Designing an antibody Fv against a bacterial toxin

An arginine at the very end of the target sequence marks this binding site, which also takes in two neighbouring arginines, a glutamate and a spread of aromatic side chains. The target is the toxin component of a toxin-antitoxin system from Gammaproteobacteria, or possibly one domain of it.

Target sequence: MPTVMFPYKTLLFEWDTDKYEKVREKHGIAFEEACSVFFDIYEITYADSRFDEMRYVTIGMSDLARLLVIAWTQRNENIRLITAMKAEKSHEQRYRR

Starting Fv: VH: QVQLVQSGAEVKKPGASVKVSCKASGYTFTDHTIHWVRQAPGQGLEWVGWIYPGEGFAFYAQKFRGRVTMTRDTSISTAYMELSRLRSDDTAVYYCAREDFIRDVKTLDYWGRGTLVTVSS VL: QAVLTQPPSVSGAPGQRVTISCTGSSSNIGARQPVHWYQQLPGTAPKLLIYGNNNRRSGVPDRFSGSKSGTSASLAITGLQAEDEADYYCQSKNVRTFSKVFGGGTQLTVL

Structure prediction before any mutation:
């Protein structure tokens, strides 16, 4: 129910307000910053098949020059953000290779 | 010199599966993502997906999700693409291509010669 | 239907200039995603020609050039030669899906 719709450049993002507040408290990452990762030309994205709903992991550089790990799913034409955090060493290795 | 050597042509019936191989040489196989791209007769190029041989992660185009599986065997520097539940419109040449960074741009710099897969009854 | 739109064919006489357009959208070329160009000679695999909009791969003659503006890209070939007769494909990335997207291809005929 409490879904935020957030246009960013040419894309339309969405997220659950309550889940976002928890992510922001835990990881210190605003989903507005996470949206910028989708425009990183060096991103790497792979499927995460551990869930019933198809989820994706994207590793990329934000507009604040931080390497982030974004979990997301596709909802019709929208991108639904699930979580965002700073990259750890294993994510950095995937991104650089 | 980088080479990607693909397996030979295949003829399959509808409903079968096909597994195409792509053997890499001339570089460190685990350092570069391998893409699969197909081309139906008289048609353009269509991206199928990629696999990163270093960790085995893969990512598939939406159209092929649920029918395609990409794997690799790092001991013989070989990537594989398996397509199941074949249809006549899967008839195409299937290419593997290496992704590399050239001047900070990811691109498909070396391609295999292609594997023709024919699906007919 | 290719995501990126190219003319199906172009032609030119030896020594002439031709251009091949590649029209995308705000979700690919218009989202600052780089455009690459591939040449496919008859009966062969595609070969990287131009990468990152305007960089020639090593060994590609300087009569090949690429450019990008807005949601579109262009491949220009000057001093056209018989050996340039091939299919040409543009390629970019869709930022919504991260899928690689190709143009439909352009058949260049040298008259």
């Amino acid at each position: 129910m409490p879904t935020v719709m957030f246009p960013y450049k040419t894309l339309l993002f969405e997220w659950d307000t309550d889940k976002y507040e928890k992510v922001r408290e835990k990881h210190g990452i605003a989903f507005e910053e996470a949206c910028s990762v989708f425009f990183d030309i060096y991103e790497i994205t792979y499927a995460d098949s551990r869930f019933d709903e198809m989820r994706y992991v994207t590793i990329g550089m934000s507009d604040l020059a931080r390497l982030l790990v974004i979990a997301w799913t596709q909802r019709n034409e929208n991108i639904r953000l699930i979580t965002a955090m700073k990259a750890e060493k294993s994510h950095e290795q995937r991104y650089r290779r | 010199q980088v080479q990607l050597v693909q397996s030979g042509a295949e003829v399959k019936k509808p409903g079968a599966s096909v597994k195409v191989s792509c053997k890499a040489s001339g570089y460190t196989f685990t350092d570069h993502t391998i893409h699969w791209v197909r081309q139906a007769p008289g048609q353009g190029l269509e991206w199928v997906g990629w696999i990163y041989p270093g960790e085995g992660f893969a990512f598939y185009a939406q159209k092929f999700r649920g029918r395609v599986t990409m794997t690799r065997d790092t001991s013989i520097s070989t990537a594989y693409m398996e397509l199941s539940r074949l249809r006549s419109d899967d008839t195409a040449v299937y290419y593997c291509a290496r992704e590399d960074f050239i001047r900070d741009v990811k691109t498909l710099d070396y391609w295999g010669r292609g594997t023709l897969v024919t699906v007919s009854s | 239907q290719a995501v990126l739109t190219q003319p199906p064919s172009v032609s030119g006489a030896p020594g002439q200039r031709v251009t091949i357009s590649c029209t995308g959208s705000s979700s690919n070329i218009g989202a600052r995603q780089p455009v690459h160009w591939y040449q496919q000679l008859p009966g062969t695999a595609p070969k990287l020609l131009i990468y990152g909009n305007n960089n020639r791969r090593s060994g590609v003659p300087d009569r090949f050039s690429g450019s990008k503006s807005g949601t579109s890209a262009s491949l220009a070939i000057t001093g056209l030669q018989a050996e340039d007769e091939a299919d040409y494909y543009c390629q970019s990335k869709n930022v919504r899906t991260f899928s690689k997207v190709f143009g439909g291809g352009t058949q260049l005929t040298v008259l």

All structures and binding effects here are computed, not measured. HC and LC mark the binder's heavy and light chain residues, numbered sequentially along each chain rather than by an antibody scheme. Each trial mutates the working design, meaning the best so far, and is compared with it.

LC K93, in CDR-L3, forms a salt bridge with target E43. Does LC K93V reduce how well the binder holds on? Yes, the predicted hold is greatly reduced, and the lysine stays. The variant cannot be placed on the target with any certainty, so its contacts are unknown. A short, uncharged valine presumably has no way to replace the salt bridge.

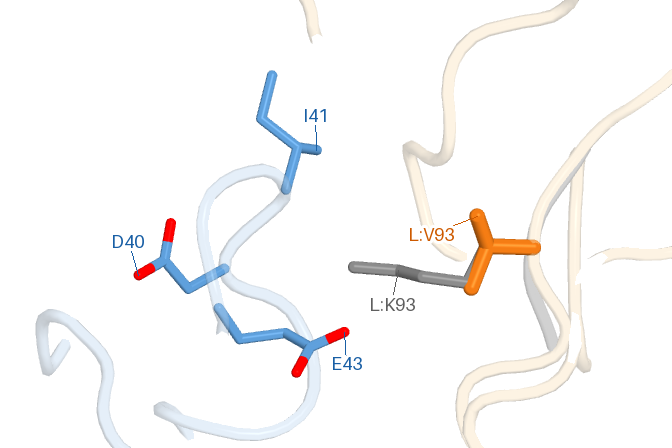
LC K93V is overlaid on the earlier design's pose, with the old side chain gray, the new one orange and target D40, I41 and E43 blue. Here and below, any dashes link polar atoms that lie close in one sampled model; the description keeps to bonds found in a majority of the models.

HC T33, in CDR-H1, has no consistent contact with the target. Does HC T33D sacrifice binding strength? No, predicted strength improves greatly, and the mutation enters the working design. The aspartate forms a salt bridge with target R97. That charge pair probably outweighs the packing lost elsewhere, between HC W50 and target T45 and between LC F98 and target E43 and T58.

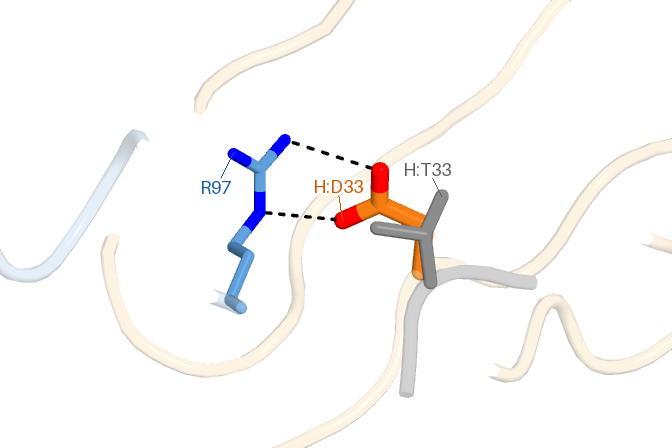
HC T33D is shown with target R97.

HC F57, in CDR-H2, rests against target Y46 and R94. Should we worry that HC F57D might wreck binding? Yes, binding is predicted to worsen sharply, so the mutation is dropped. The aspartate still meets target Y46 and even forms a salt bridge with R94, while HC Y52 replaces HC E55 in packing against that arginine. Partly burying a short, charged side chain near the acidic HC E55 may cost more than the bridge repays.

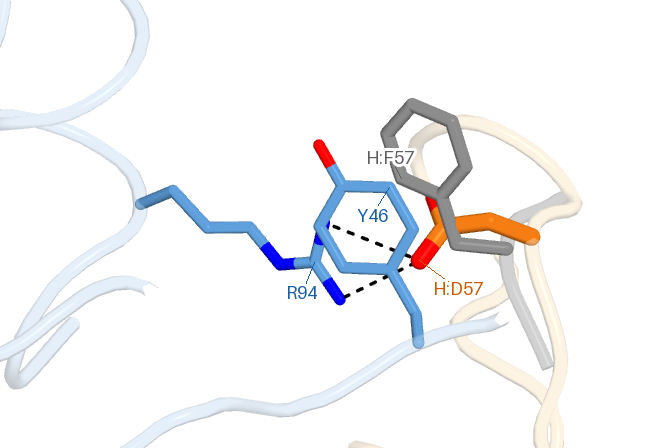
HC F57D is shown with target Y46 and R94.

In the working design, LC K93 holds target E43 by both a salt bridge and a hydrogen bond to its backbone. Does LC K93H strengthen binding? No, modelled binding gets weaker, and the lysine remains. Histidine hydrogen-bonds to target E43 but makes no salt bridge. Together with the valine result, this suggests that a polar group recovers only part of what a long, positive side chain provides.

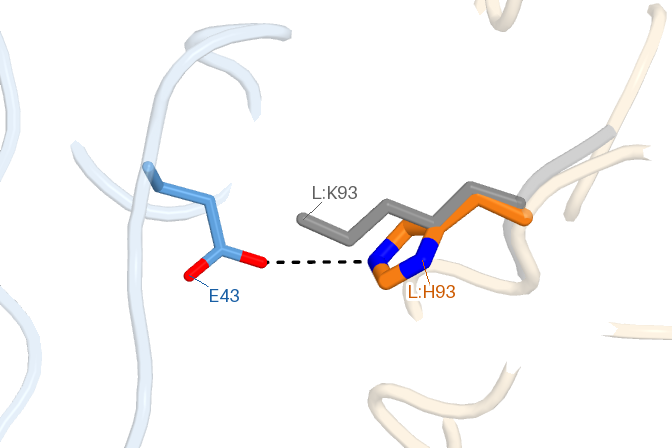
LC K93H is shown with target E43.

HC A58, in CDR-H2, shares a backbone-to-backbone hydrogen bond with target A47. Does HC A58I loosen the binder's hold? No, the predicted hold becomes firmer, and the isoleucine is carried forward. The backbone bond persists and nothing new appears, so the contacts do not explain the gain. One possibility is that a beta-branched residue favors the extended backbone shape needed to pair with a target strand.

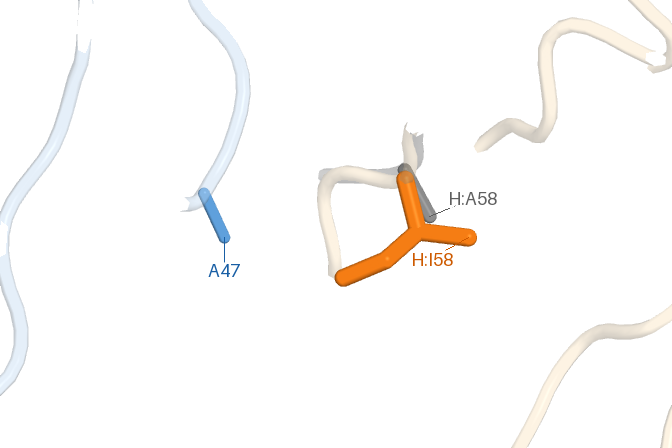
HC A58I is shown with target A47.

Next door, HC F57 still lies against target Y46 and R94. Does HC F57Q sacrifice binding strength? No, computed strength improves, and the glutamine joins the working design. It keeps the packing on target Y46 and hydrogen-bonds to R94. That arginine also changes partners: it loses its packing and salt bridge with HC E55, gains a bridge to HC D33 and packing from HC Y52, and ends up near the like charge of HC K106. Glutamine may suit this spot by offering a polar group that phenylalanine lacks, with more reach than aspartate and no charge to bury.

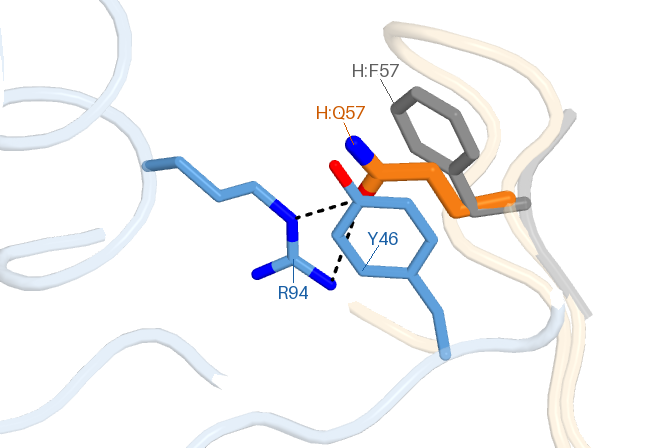
HC F57Q is shown with target Y46 and R94.

LC F98, in CDR-L3, nestles among target F38, T45, W72 and I79. Is there reason to fear that LC F98L harms binding? Yes, binding is predicted to worsen, and the phenylalanine stays. Leucine keeps target F38, T45 and W72 but trades I79 for E43 and T58. CDR-L1 gains contacts with target F39 and I41, while LC R96 loses its hydrogen bond to target T10. A flat ring probably fits this largely hydrophobic patch better, and the added contacts do not seem to compensate.

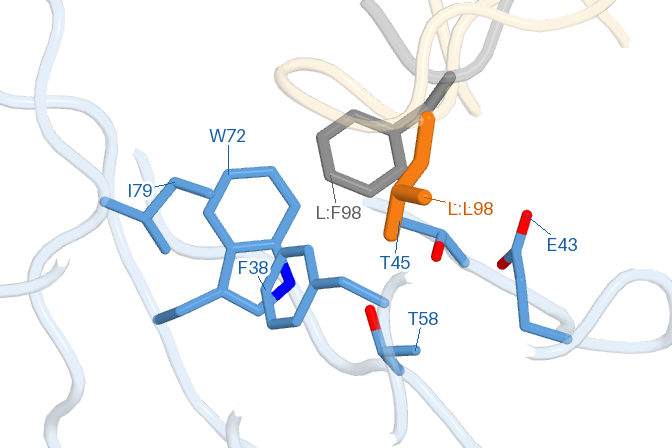
LC F98L is shown with target F38, E43, T45, T58, W72 and I79.

In the same loop, LC R96 hydrogen-bonds to the backbone of target T10 and leans on L11. Does LC R96P strengthen binding? No, predicted binding stays about the same, and the working design is unchanged. Proline gives up the hydrogen bond but still meets target L11, and LC V95 now packs against target F39. Either the bond is worth little or the new packing offsets its loss.

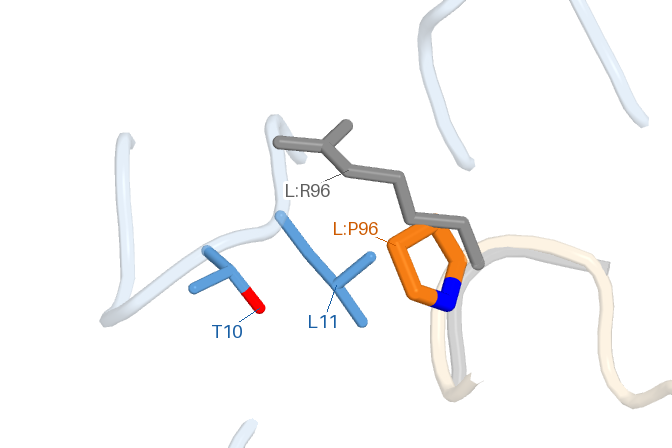
LC R96P is shown with target T10 and L11.

HC F59, in CDR-H2, lies against target T45, Y46 and Y56. Does HC F59E reduce the binder's hold? Yes, the modelled hold is much reduced, and the mutation is set aside. Glutamate hydrogen-bonds to the backbone of target A47, but the ring's packing is gone. Elsewhere, LC P34 picks up target I41 and LC F98 picks up target E43. Apparently none of this replaces a broad nonpolar face against the target's tyrosines.

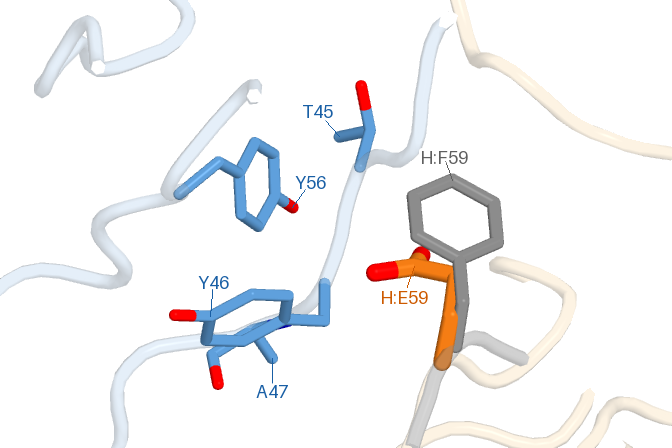
HC F59E is shown with target T45, Y46, A47 and Y56.

HC K106, in CDR-H3, sits close to target R94, one positive charge beside another. Does HC K106H sacrifice binding strength? Yes, predicted strength falls, so the lysine is kept. Histidine only grazes target Y42 and R97. Removing a like charge might have been expected to help, and the contacts leave the loss unexplained.

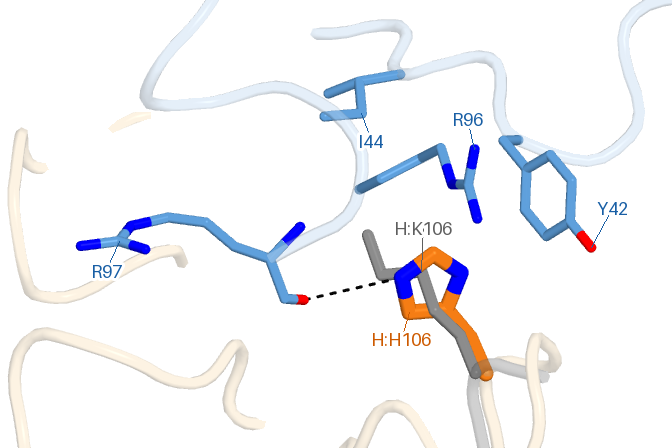
HC K106H is shown with target Y42, I44, R96 and R97.

HC K106N puts a small, neutral amide in place of that same lysine near target R94. Should we worry about binding? Yes, it is predicted to worsen greatly, and again the lysine stays. Asparagine makes no lasting contact with the target. In the starting design the lysine reaches the backbone of target Y42 and E43, so its length may matter, or its charge may help organize the binder's own loops. Both ideas fit the two replacements, but neither is established.

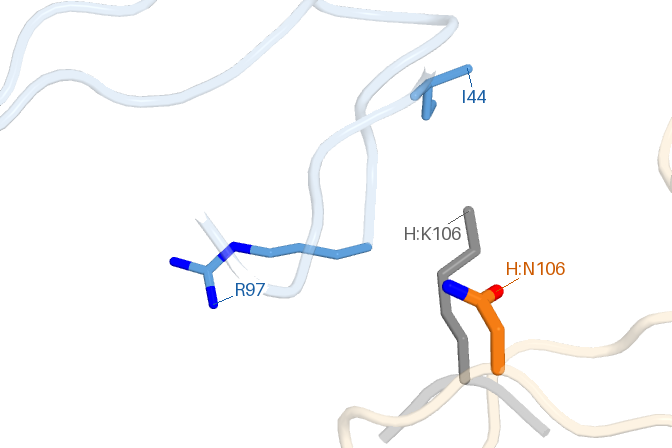
HC K106N is shown with target I44 and R97.

HC F101, also in CDR-H3, presses against target Y42 and R97. Does HC F101Y strengthen binding? No, computed binding stays about the same, and the phenylalanine is retained. Tyrosine meets the same residues, which suggests that the ring does the work and the hydroxyl adds little.

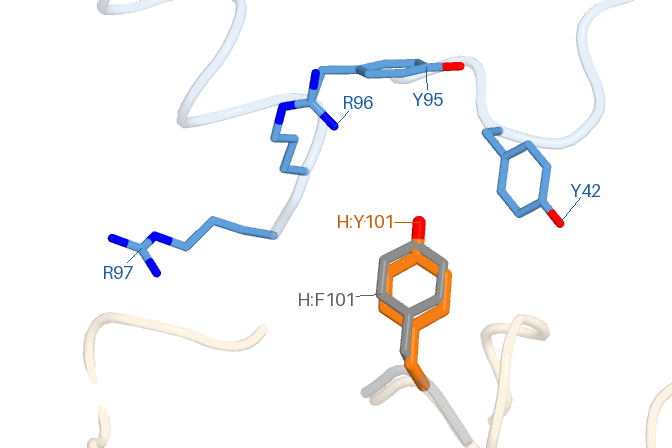
HC F101Y is shown with target Y42, Y95, R96 and R97.

HC D31, in CDR-H1, only brushes target R97. Does HC D31Y loosen the hold? No, the predicted hold is essentially unaffected, and the mutation is not taken up. Tyrosine packs against target R97, and LC K93 gains a hydrogen bond to the backbone of target E43. These gains may simply balance the loss of a negative charge near the arginine.

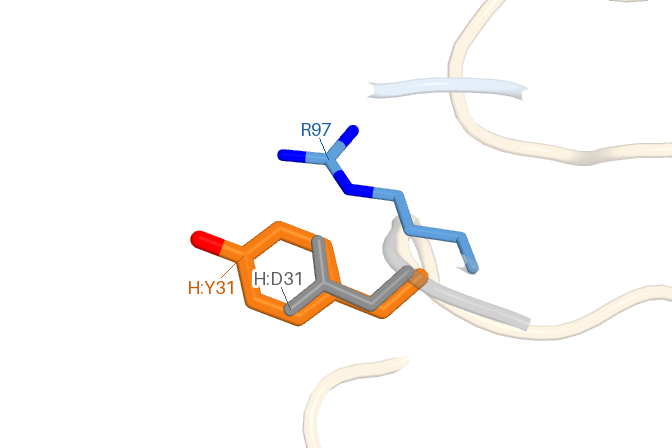
HC D31Y is shown with target R97.

LC S26, in CDR-L1, makes glancing contact with target T10. Does LC S26N sacrifice binding strength? No, predicted strength is roughly preserved, and with no clear gain the serine stays. Asparagine touches target T10 just as lightly, as seems reasonable for a swap of small polar residues at the rim of the interface.

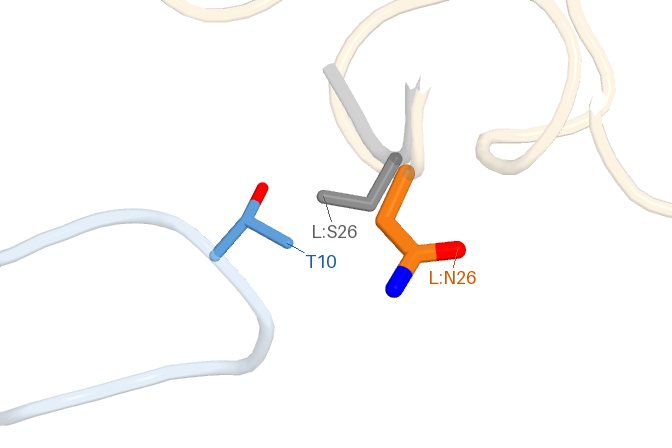
LC S26N is shown with target T10.

LC F98Y adds a hydroxyl to the ring that sits among target F38, T45, W72 and I79. Is that cause for concern? Yes, binding is predicted to worsen, and the working design keeps its phenylalanine. Tyrosine retains target F38, T45 and W72 and gains E43 but, like leucine, loses I79. The patch seems to prefer both the shape and the wholly nonpolar character of phenylalanine.

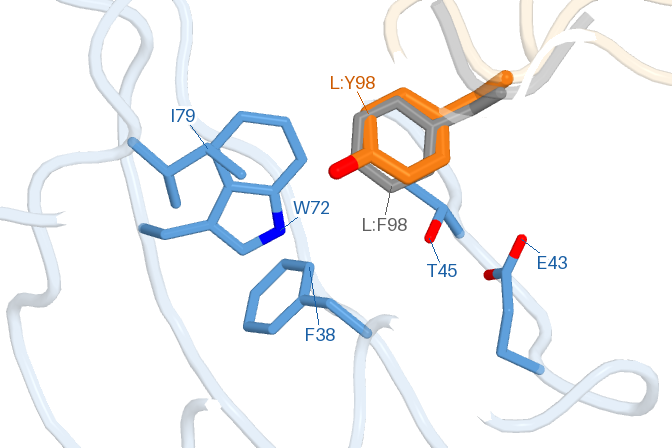
LC F98Y is shown with target F38, E43, T45, W72 and I79.

HC D31W places a large double ring where the aspartate skims target R97. Does it strengthen binding? No, modelled binding stays about the same, and the aspartate remains. Tryptophan lies against target R97, as tyrosine does, so extra packing from this position appears to bring no net benefit.

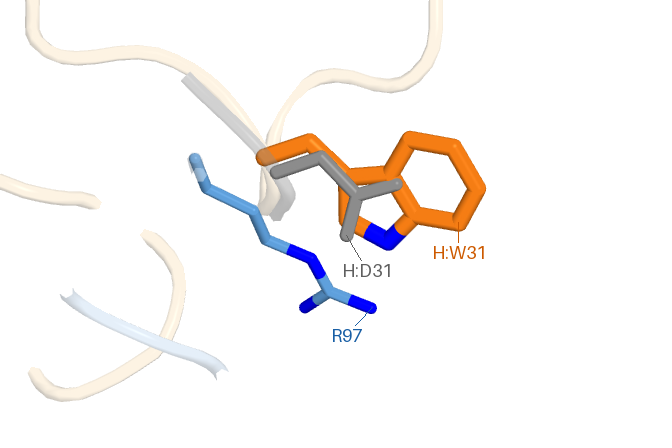
HC D31W is shown with target R97.

The best design overall carries HC T33D/F57Q/A58I. It is predicted to bind far better than the starting Fv, and its interface is modelled with confidence.

Final Fv: VH: QVQLVQSGAEVKKPGASVKVSCKASGYTFTDHDIHWVRQAPGQGLEWVGWIYPGEGQIFYAQKFRGRVTMTRDTSISTAYMELSRLRSDDTAVYYCAREDFIRDVKTLDYWGRGTLVTVSS VL: QAVLTQPPSVSGAPGQRVTISCTGSSSNIGARQPVHWYQQLPGTAPKLLIYGNNNRRSGVPDRFSGSKSGTSASLAITGLQAEDEADYYCQSKNVRTFSKVFGGGTQLTVL

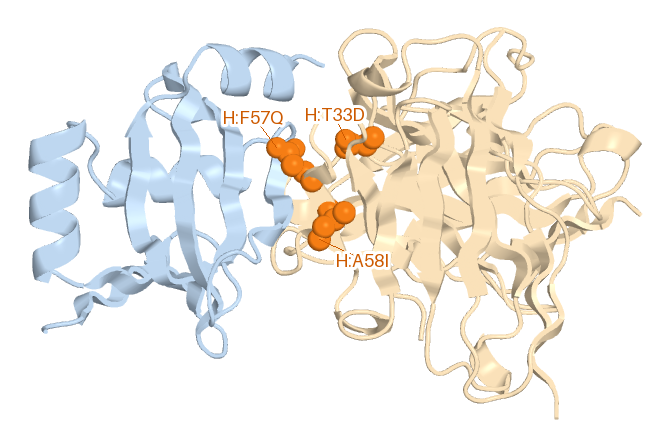
The whole final complex is shown with the target pale blue, the binder pale orange and the side chains of HC T33D/F57Q/A58I as orange spheres.

What, then, does this target want from a binder? The predictions favor phenylalanine at HC 59, against target T45, Y46 and Y56, and at LC 98, among target F38, T45, W72 and I79. They favor complementary charges in particular places: lysine at LC 93 for target E43, and aspartate at HC 33 for the target's C-terminal arginines, of which R94 is its partner in the final model. They also favor a neutral, polar glutamine at HC 57, isoleucine at HC 58 where the backbones pair, and lysine at HC 106, although the contacts explain neither of the last two.

There is room for either phenylalanine or tyrosine at HC 101, and the replacements tried at HC 31, LC 26 and LC 96 make little predicted difference. The predictions argue against aspartate at HC 57, glutamate at HC 59, shorter neutral residues at LC 93 or HC 106, and even conservative changes at LC 98. A new salt bridge or extra packing is not enough in itself, and has to be weighed against what the old side chain supplied.